The starting design was a 65-residue minibinder that laid its first strand along an exposed strand of its target, a CBM-cenC domain-containing protein from the PVC group. All structures and outcomes here reflect a computed view of the interface, not laboratory measurements.

Target sequence: MKKLCWMAIVVAATTLSSWAAQDHSLTNASFESGNFDGWQMFGKHWRTSANMANEKYTDAHSGTMGAVNDVMPVDTDMMQDEWRGLFQSVRAKAGKEYIAGAWIKSMNTSSTESYVELQFLDKAGQVIKFVQSDFVTSDQDFTWVVTPPTEAPQGTESANVRGIVHMIGPVTNDPAYHIFDDFEFKRPEK

Starting binder: MRIFRRISREELEAIARARDLTSLRVLFPADPATGLDAIELSAANGDYLDAYYNAKTDVFYVPED

The predicted pose of the binder on its target:
């Protein structure tokens, strides 16, 4: 049985926390804990990117750890293998402008894409509005991938910061992989 | 880059009437975290609207502008 998700614990805790700490309190944003503490995940093949000898498809933007999704040639069921994500909920305040971003490295991406998504949620946990970064659709070294500055709509209680990998067609030779590191959730500079 | 706003079924139907979008299909199943289906409404003349749908709450998310 899975434990209570971090989102439920974070929501309960944020009713007791200061405003400034709540607005940019991503946990384990750089994956240097060596695990996915603070993150919820869906879809296949999430792993940490430990820098170990003789390991393929490992890398990190900072430190020694990142979060990797591998889209495998054996992932042939578009209805079940299509979506992969990791995310956290954080407090967000209606009327404030935010960005969400991460550094993304990708390889063999021709039938896959990745991006950062920022969702604004009401007190019932329903999405009111969301915004997506540009999609990573071709191979790249670590590049800053960020949502446009977006105002949290009226009714916003929290936000989901998400890293998404989407299989838009079959992967036919080597795995495609997308590495996320150093997530940020913050107000844009003026 | 796209921003998506939440609208009701009634609002979507009004958009569909104004643009003659008479067909709907699911492009991708919902992700399990948010339950949103990628959908496409289309017209005979080739116009289309790519959107998201939450079947649990019966609300739609459409691009701004």
């Amino acid at each position: 049985m899975k434990k209570l998700c971090w989102m439920a614990i974070v929501v309960a805790a944020t009713t007791l926390s200061s405003w400034a700490a709540q607005d940019h309190s991503l946990t384990n944003a750089s994956f240097e804990s060596g695990n996915f503490d603070g993150w919820q995940m869906f879809g296949k093949h999430w792993r940490t990117s430990a820098n170990m000898a003789n390991e393929k498809y490992t890398d990190a933007h900072s430190g020694t750890m990142g979060a990797v999704n591998d889209v495998m040639p054996v992932d042939t069921d578009m209805m079940q293998d299509e979506w992969r994500g990791l995310f956290q909920s954080v407090r967000a305040k209606a009327g404030k402008e935010y960005i969400a971003g991460a550094w993304i490295k990708s390889m063999n991406t021709s039938s896959t894409e990745s991006y950062v998504e920022l969702q604004f949620l009401d007190k019932a946990g329903q999405v009111i509005k969301f915004v997506q970064s540009d999609f990573v659709t071709s191979d790249q070294d670590f590049t800053w991938v960020v949502t446009p500055p977006t105002e949290a709509p009226q009714g916003t209680e929290s936000a989901n910061v998400r890293g998404i990998v989407h299989m838009i067609g079959p992967v036919t030779n080597d795995p495609a992989y997308h590495i996320f590191d150093d997530f940020e959730f913050k107000r844009p500079e003026k | 880059m796209r921003i998506f706003r939440r609208i009701s079924r009634e609002e979507l139907e009004a958009i569909a009437r104004a643009r003659d979008l008479t067909s709907l299909r699911v492009l991708f199943p919902a992700d399990p975290a948010t339950g949103l289906d990628a959908i496409e409404l289309s017209a005979a003349n080739g116009d289309y609207l790519d959107a998201y749908y939450n079947a649990k709450t019966d609300v739609f998310y459409v691009p701004e502008d």

Binder residues R2, F4 and R6 paired backbone to backbone with the target's Q132, F130 and I128. The binder's F4, L36, Y52 and Y61 gathered around target F130. Nearby, a binder loop carrying D31, P32 and A33 covered the target's aromatic F42, W83 and F87, with D31 forming a salt bridge to target R162.

## Mutant 1: A30→V

The first substitution, A30→V, enlarged a loop residue that only grazed target W83. Predicted binding was weaker, and the mutant could not be placed reliably. A branched side chain may suit this loop poorly, though the contacts gave no clear explanation.

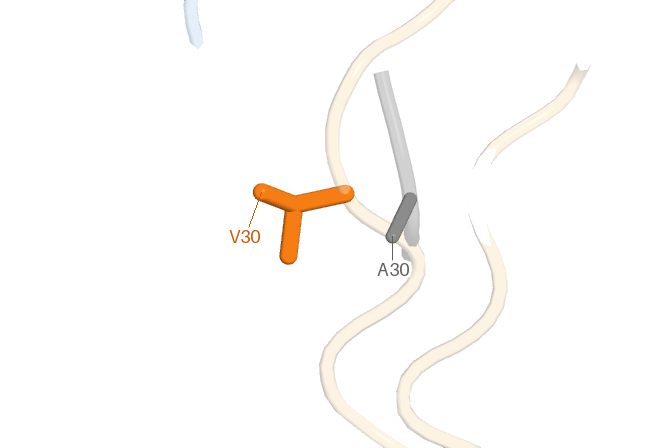
A30→V, with the old side chain gray and the new one orange; target residues, otherwise blue, are too distant to appear. Throughout, dashed lines are the polar contacts of just the one model drawn; the description keeps to bonds found in a majority of the models.

## Mutant 2: A33→Q

A33→Q lengthened a side chain that rested against target F42 and F87. Computed binding went up sharply, and this became the best design so far. The glutamine kept the aromatic contacts and added a hydrogen bond to target R162, while binder I3 picked up target P148. The gain probably came from reaching a polar partner that alanine could not.

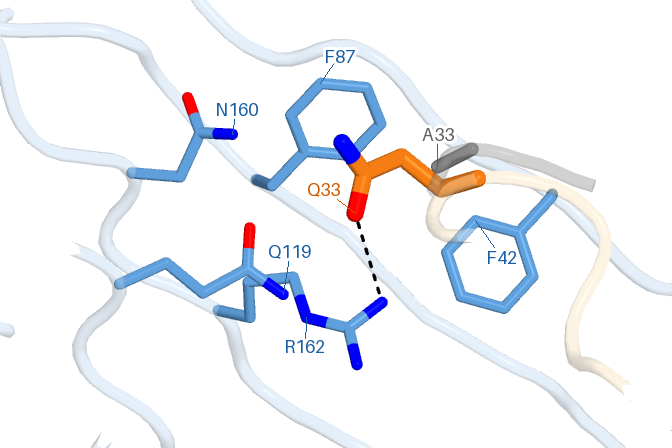
A33→Q beside target F42, F87 and R162.

## Mutant 3: F28→M + A30→G + Q33→E + E64→D

Among the binder residues replaced here, F28 lay against target H166 and I168, A30 skimmed target W83, Q33 engaged target F42, F87 and R162, and E64 paired with target K129. Predicted affinity decreased greatly. M28 kept H166 but lost I168, and binder Y52 lost a hydrogen bond to target Q132, although E33 and D64 made salt bridges to R162 and K129. Glycine may have loosened the loop, or a carboxylate may have been costly to bury, but no substitution could be singled out.

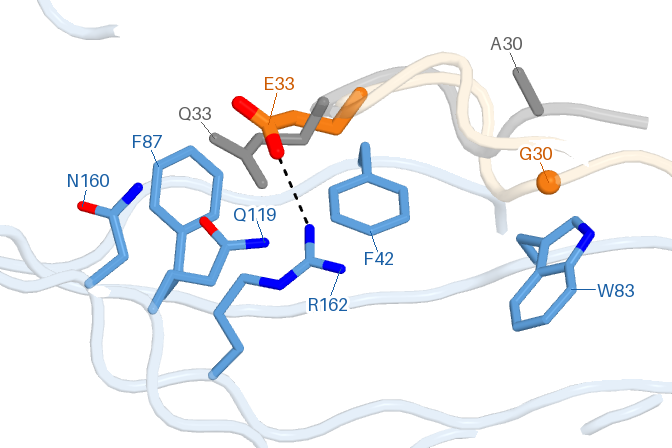
Q33→E and A30→G with target F42, W83, F87 and R162.

## Mutant 4: V26→Q

V26→Q altered a second-strand position with no persistent target contact. Predicted binding was essentially unchanged, and valine stayed. The glutamine found no steady partner either, which likely explains the indifference.

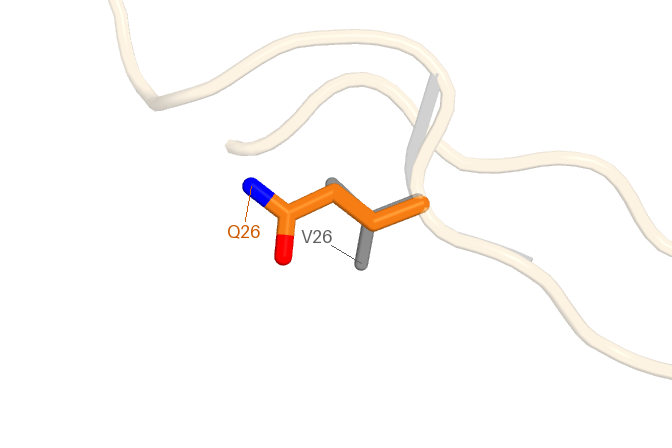
V26→Q, with no target residue near enough to draw.

## Mutant 5: D31→W

D31→W replaced the loop aspartate that lay against target F42 and W83 and paired with target R162. It was predicted to impair binding severely, and no dependable binding arrangement emerged. Tryptophan cannot make that salt bridge, and its bulk probably crowded the target's rings.

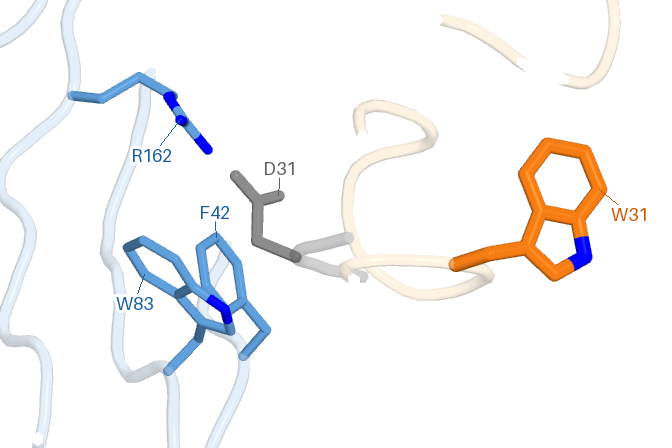
D31→W overlaid on the earlier pose, with target F42, W83 and R162.

## Mutant 6: I3→Y

In the first strand, I3→Y changed a side chain nestled among target K129, V131, P148 and T150. Computed binding fell steeply. The tyrosine hydrogen-bonded to the backbone of target P149 but left K129, and binder M1 lost its contact with target S133 and its hydrogen bond to target D134. The larger ring seems to have displaced the start of the chain, at a cost its new bond did not repay.

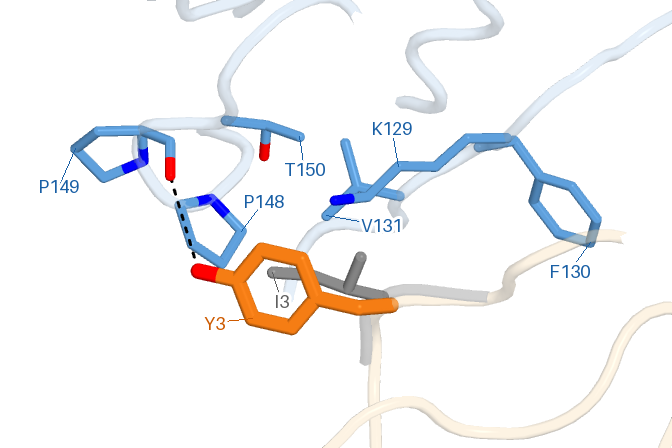
I3→Y among target K129, V131, P148, P149 and T150.

## Mutant 7: Y61→K

Y61→K removed a fifth-strand tyrosine that leaned on target V127 and F130 and hydrogen-bonded to the V127 backbone. The mutant was expected to be a much weaker binder. Its placement was uncertain, plausibly because a flexible, charged lysine cannot cover that hydrophobic patch as a ring does.

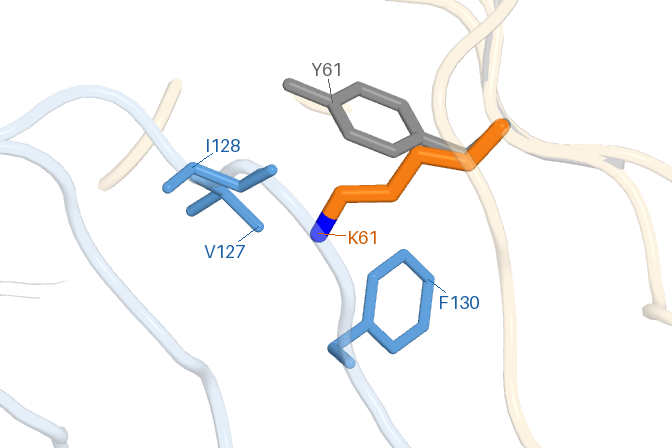
Y61→K overlaid on the earlier pose, with target V127, I128 and F130.

## Mutant 8: R2→V + F4→Y + F28→Y + A30→I

Before these substitutions, binder R2 and F4 paired with target Q132 and F130, binder F28 met target H166 and I168, and binder A30 brushed target W83. Predicted binding was far weaker. The strand pairing survived and Y28 added a contact with W83, but binder D31 slipped off target F42. Given the earlier valine result, a branched residue at position 30 was a reasonable suspect, though not an isolated one.

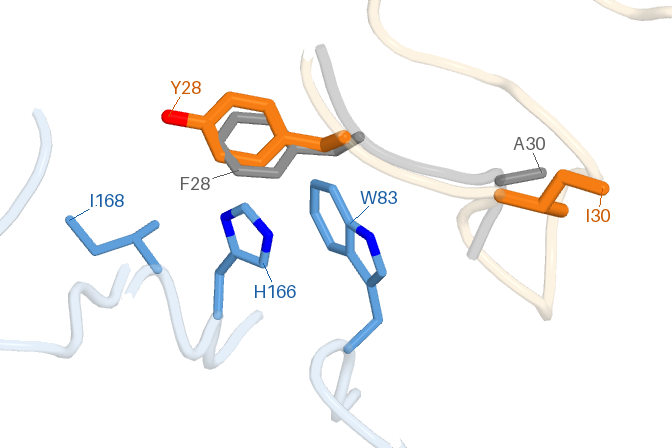
F28→Y and A30→I near target W83, H166 and I168.

## Mutant 9: F28→V + Y52→W

This pair shrank F28, which contacted target H166 and I168, and enlarged fourth-strand Y52, which touched target F130 and hydrogen-bonded to target Q132. Predicted affinity decreased. Both new residues met target W83, but V28 lost the old partners and W52 lost the hydrogen bond. Binder D31 also came away from target F42 and W83, and binder I3 from target P148, suggesting a wider shift in the fit.

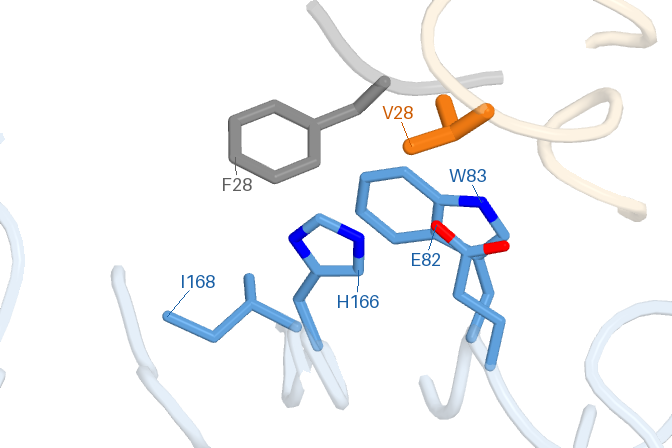
F28→V with target E82, W83, H166 and I168.

## Mutant 10: V26→Q + T34→S

V26→Q, away from the interface, returned alongside T34→S, at a loop position lightly touching target E117, Q119 and R162. Computed binding went up, and both joined Q33 in the best design so far. Q26 still had no lasting partner, and S34 only brushed Q119 and R162. Since V26→Q alone had been neutral, the serine was the likelier cause. It may have eased the loop's conformation, but the contacts did not show why it would help.

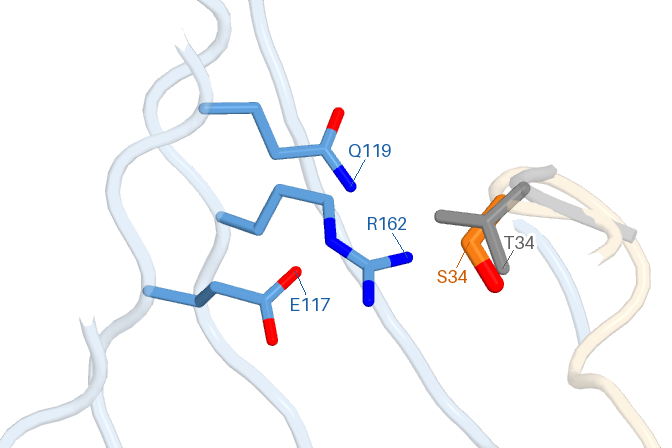
T34→S near target E117, Q119 and R162.

## Mutant 11: R2→N + P29→A + A30→Q + Y61→R

Binder R2 and P29 had made backbone hydrogen bonds to target Q132 and W83, respectively. Binder A30 had sat at the edge of W83, and binder Y61 against target V127 and F130. Replacing all four was predicted to impair binding greatly, and left the complex poorly defined. Losing the ring at 61 could account for this, as with lysine, although the other substitutions may have contributed.

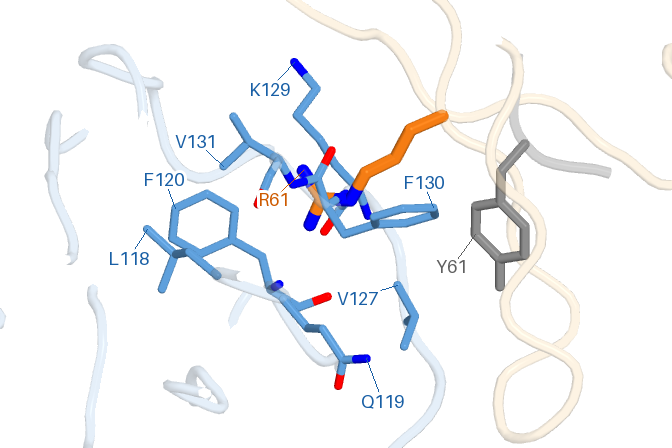
Y61→R overlaid on the earlier pose, with target V127, K129 and F130.

## Mutant 12: M1→F + Y61→K

M1→F changed the terminal residue lying along target S133, D134 and P148, while Y61→K again took the tyrosine off target V127 and F130. Predicted affinity dropped sharply, with no trustworthy placement. Y61→K had done as much alone, so little could be learned about phenylalanine at position 1.

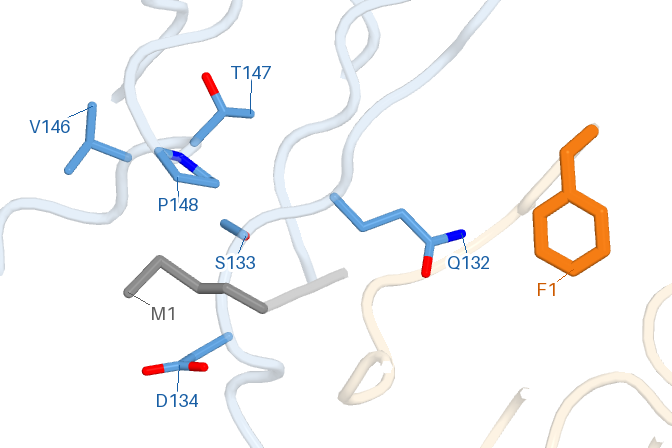
M1→F overlaid on the earlier pose, with target S133, D134 and P148.

## Mutant 13: F4→V + D31→S

These substitutions trimmed the binder's F4, whose ring met target F130, and its D31, which engaged target F42, W83 and R162. Computed binding went down a long way, and the binder's position became uncertain. An aromatic contact and a salt bridge were presumably lost together, and their costs could not be separated.

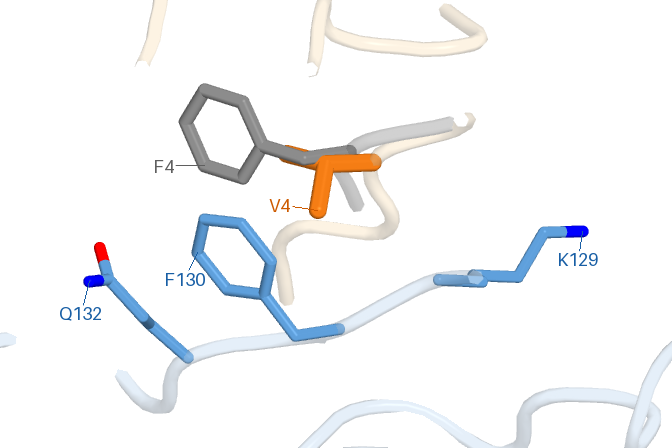
F4→V overlaid on the earlier pose, with target K129, F130 and Q132.

## Mutant 14: L24→V + P29→S

L24→V affected a second-strand residue without a regular target partner, and P29→S a loop residue whose backbone bonded to target W83. Predicted affinity held about level, and the pair was not adopted. S29 made the same hydrogen bond, which evidently did not need the proline ring.

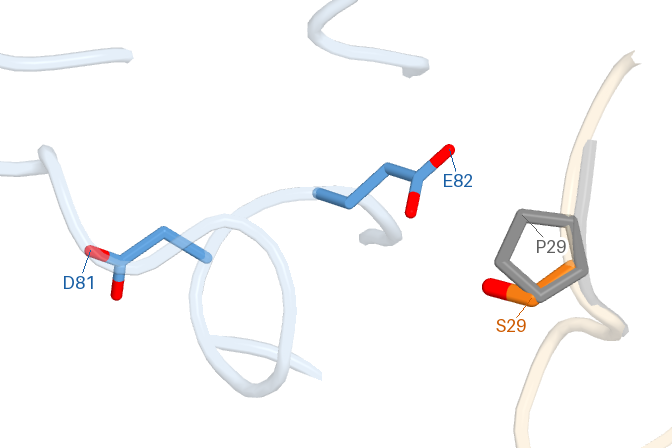
P29→S near target D81 and E82.

## Mutant 15: F4→V + Q33→W

Here F4→V took the ring away from target F130, and Q33→W replaced the glutamine that covered target F42 and F87 and bonded to target R162. The result was expected to be a far weaker binder, and it had no well-defined position on the target. Both mutants carrying V4 had now fared badly, hinting that the ring mattered, but each also changed an important loop residue.

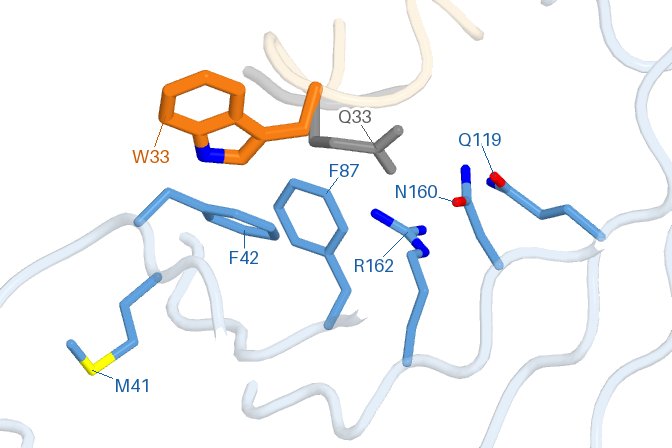
Q33→W overlaid on the earlier pose, with target F42, F87, Q119 and R162.

## Mutant 16: L24→V

L24→V was next made alone, shortening a leucine that had no sustained contact with the target. Computed binding hardly moved, and leucine was retained. The valine also stayed clear of the interface. Taken with mutant 14, this suggested that P29→S was roughly neutral too.

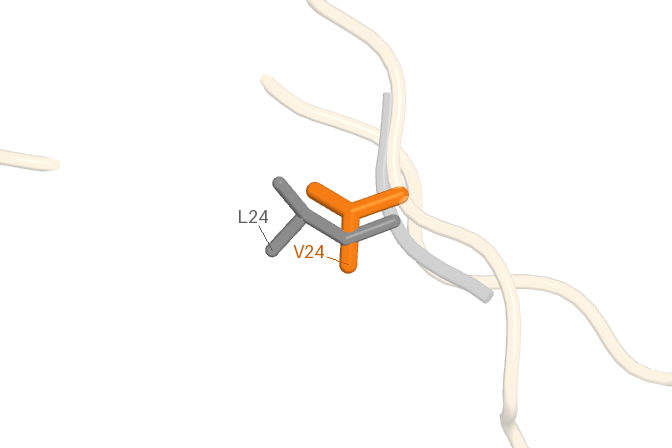
L24→V, with no target residue within drawing range.

## Mutant 17: M1→G + R2→K + F28→Y + P29→S

Going into this mutant, binder M1 lay along target S133, D134 and P148, binder F28 touched target H166, and the backbones of binder R2 and P29 bonded to target Q132 and W83. Predicted binding was stronger, and all four substitutions were kept. G1 gave up the methionine's packing but held its backbone bond to D134, while K2, Y28 and S29 preserved their predecessors' contacts. Binder Q33 gained a hydrogen bond to target Q119, and binder I3 left P148. A small resettling may have favored the loop, but no single substitution could take the credit.

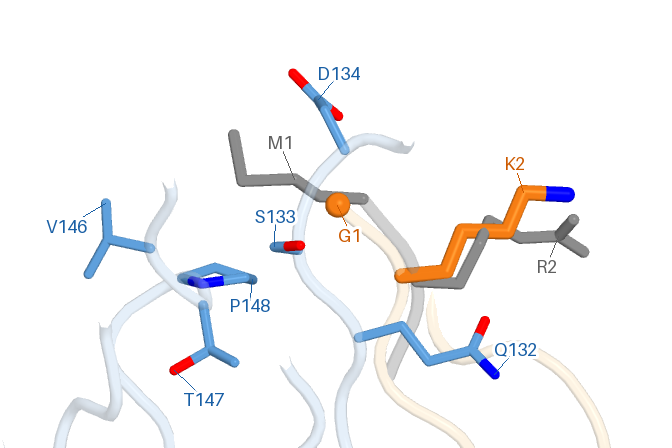
M1→G and R2→K beside target Q132, S133, D134 and P148.

## The final design

Mutant 17 was the best overall, carrying M1→G + R2→K + V26→Q + F28→Y + P29→S + A33→Q + T34→S. Its interface was modelled with confidence, and its predicted binding was far stronger than that of the starting design.

Final binder: GKIFRRISREELEAIARARDLTSLRQLYSADPQSGLDAIELSAANGDYLDAYYNAKTDVFYVPED

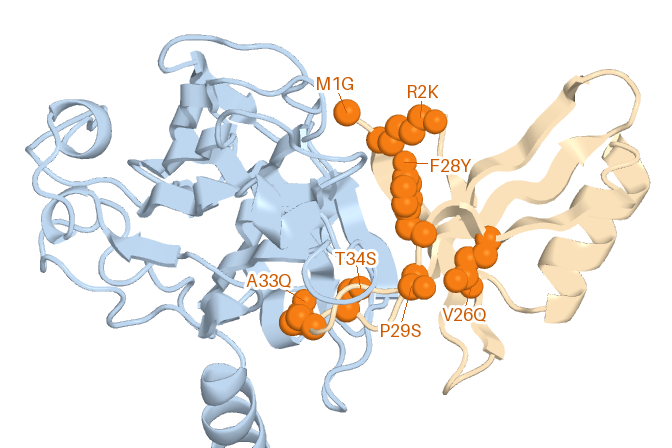
The final complex, with the target pale blue, the binder pale orange and side chains that differ from the start as orange spheres.

## What this target wants

The predictions favored a binder strand paired with the target's I128, F130 and Q132, and a hydrophobic cluster of binder F4, L36, Y52 and Y61 around F130. Within that cluster the evidence was clearest for tyrosine at 61; F4 and Y52 were changed only in combinations, and L36 never. Isoleucine suited position 3, whereas positions 1, 2 and 29 bonded through their backbones and could accept other side chains. Positions 24 and 26 mattered little.

In the binder loop, the predictions favored modest polar side chains that could rest on the target's aromatics while reaching its R162: aspartate at 31 and glutamine at 33, the latter giving the largest predicted gain. Alanine did best at 30, serine appeared preferable at 34, and either phenylalanine or tyrosine served at 28, against target H166.

The predictions argued against bulky rings at binder positions 3 and 31, branched side chains at 30, and a positive charge in place of Y61. A new hydrogen bond or salt bridge was not enough in itself, since mutants that gained one while disturbing existing contacts could still have much weaker predicted binding.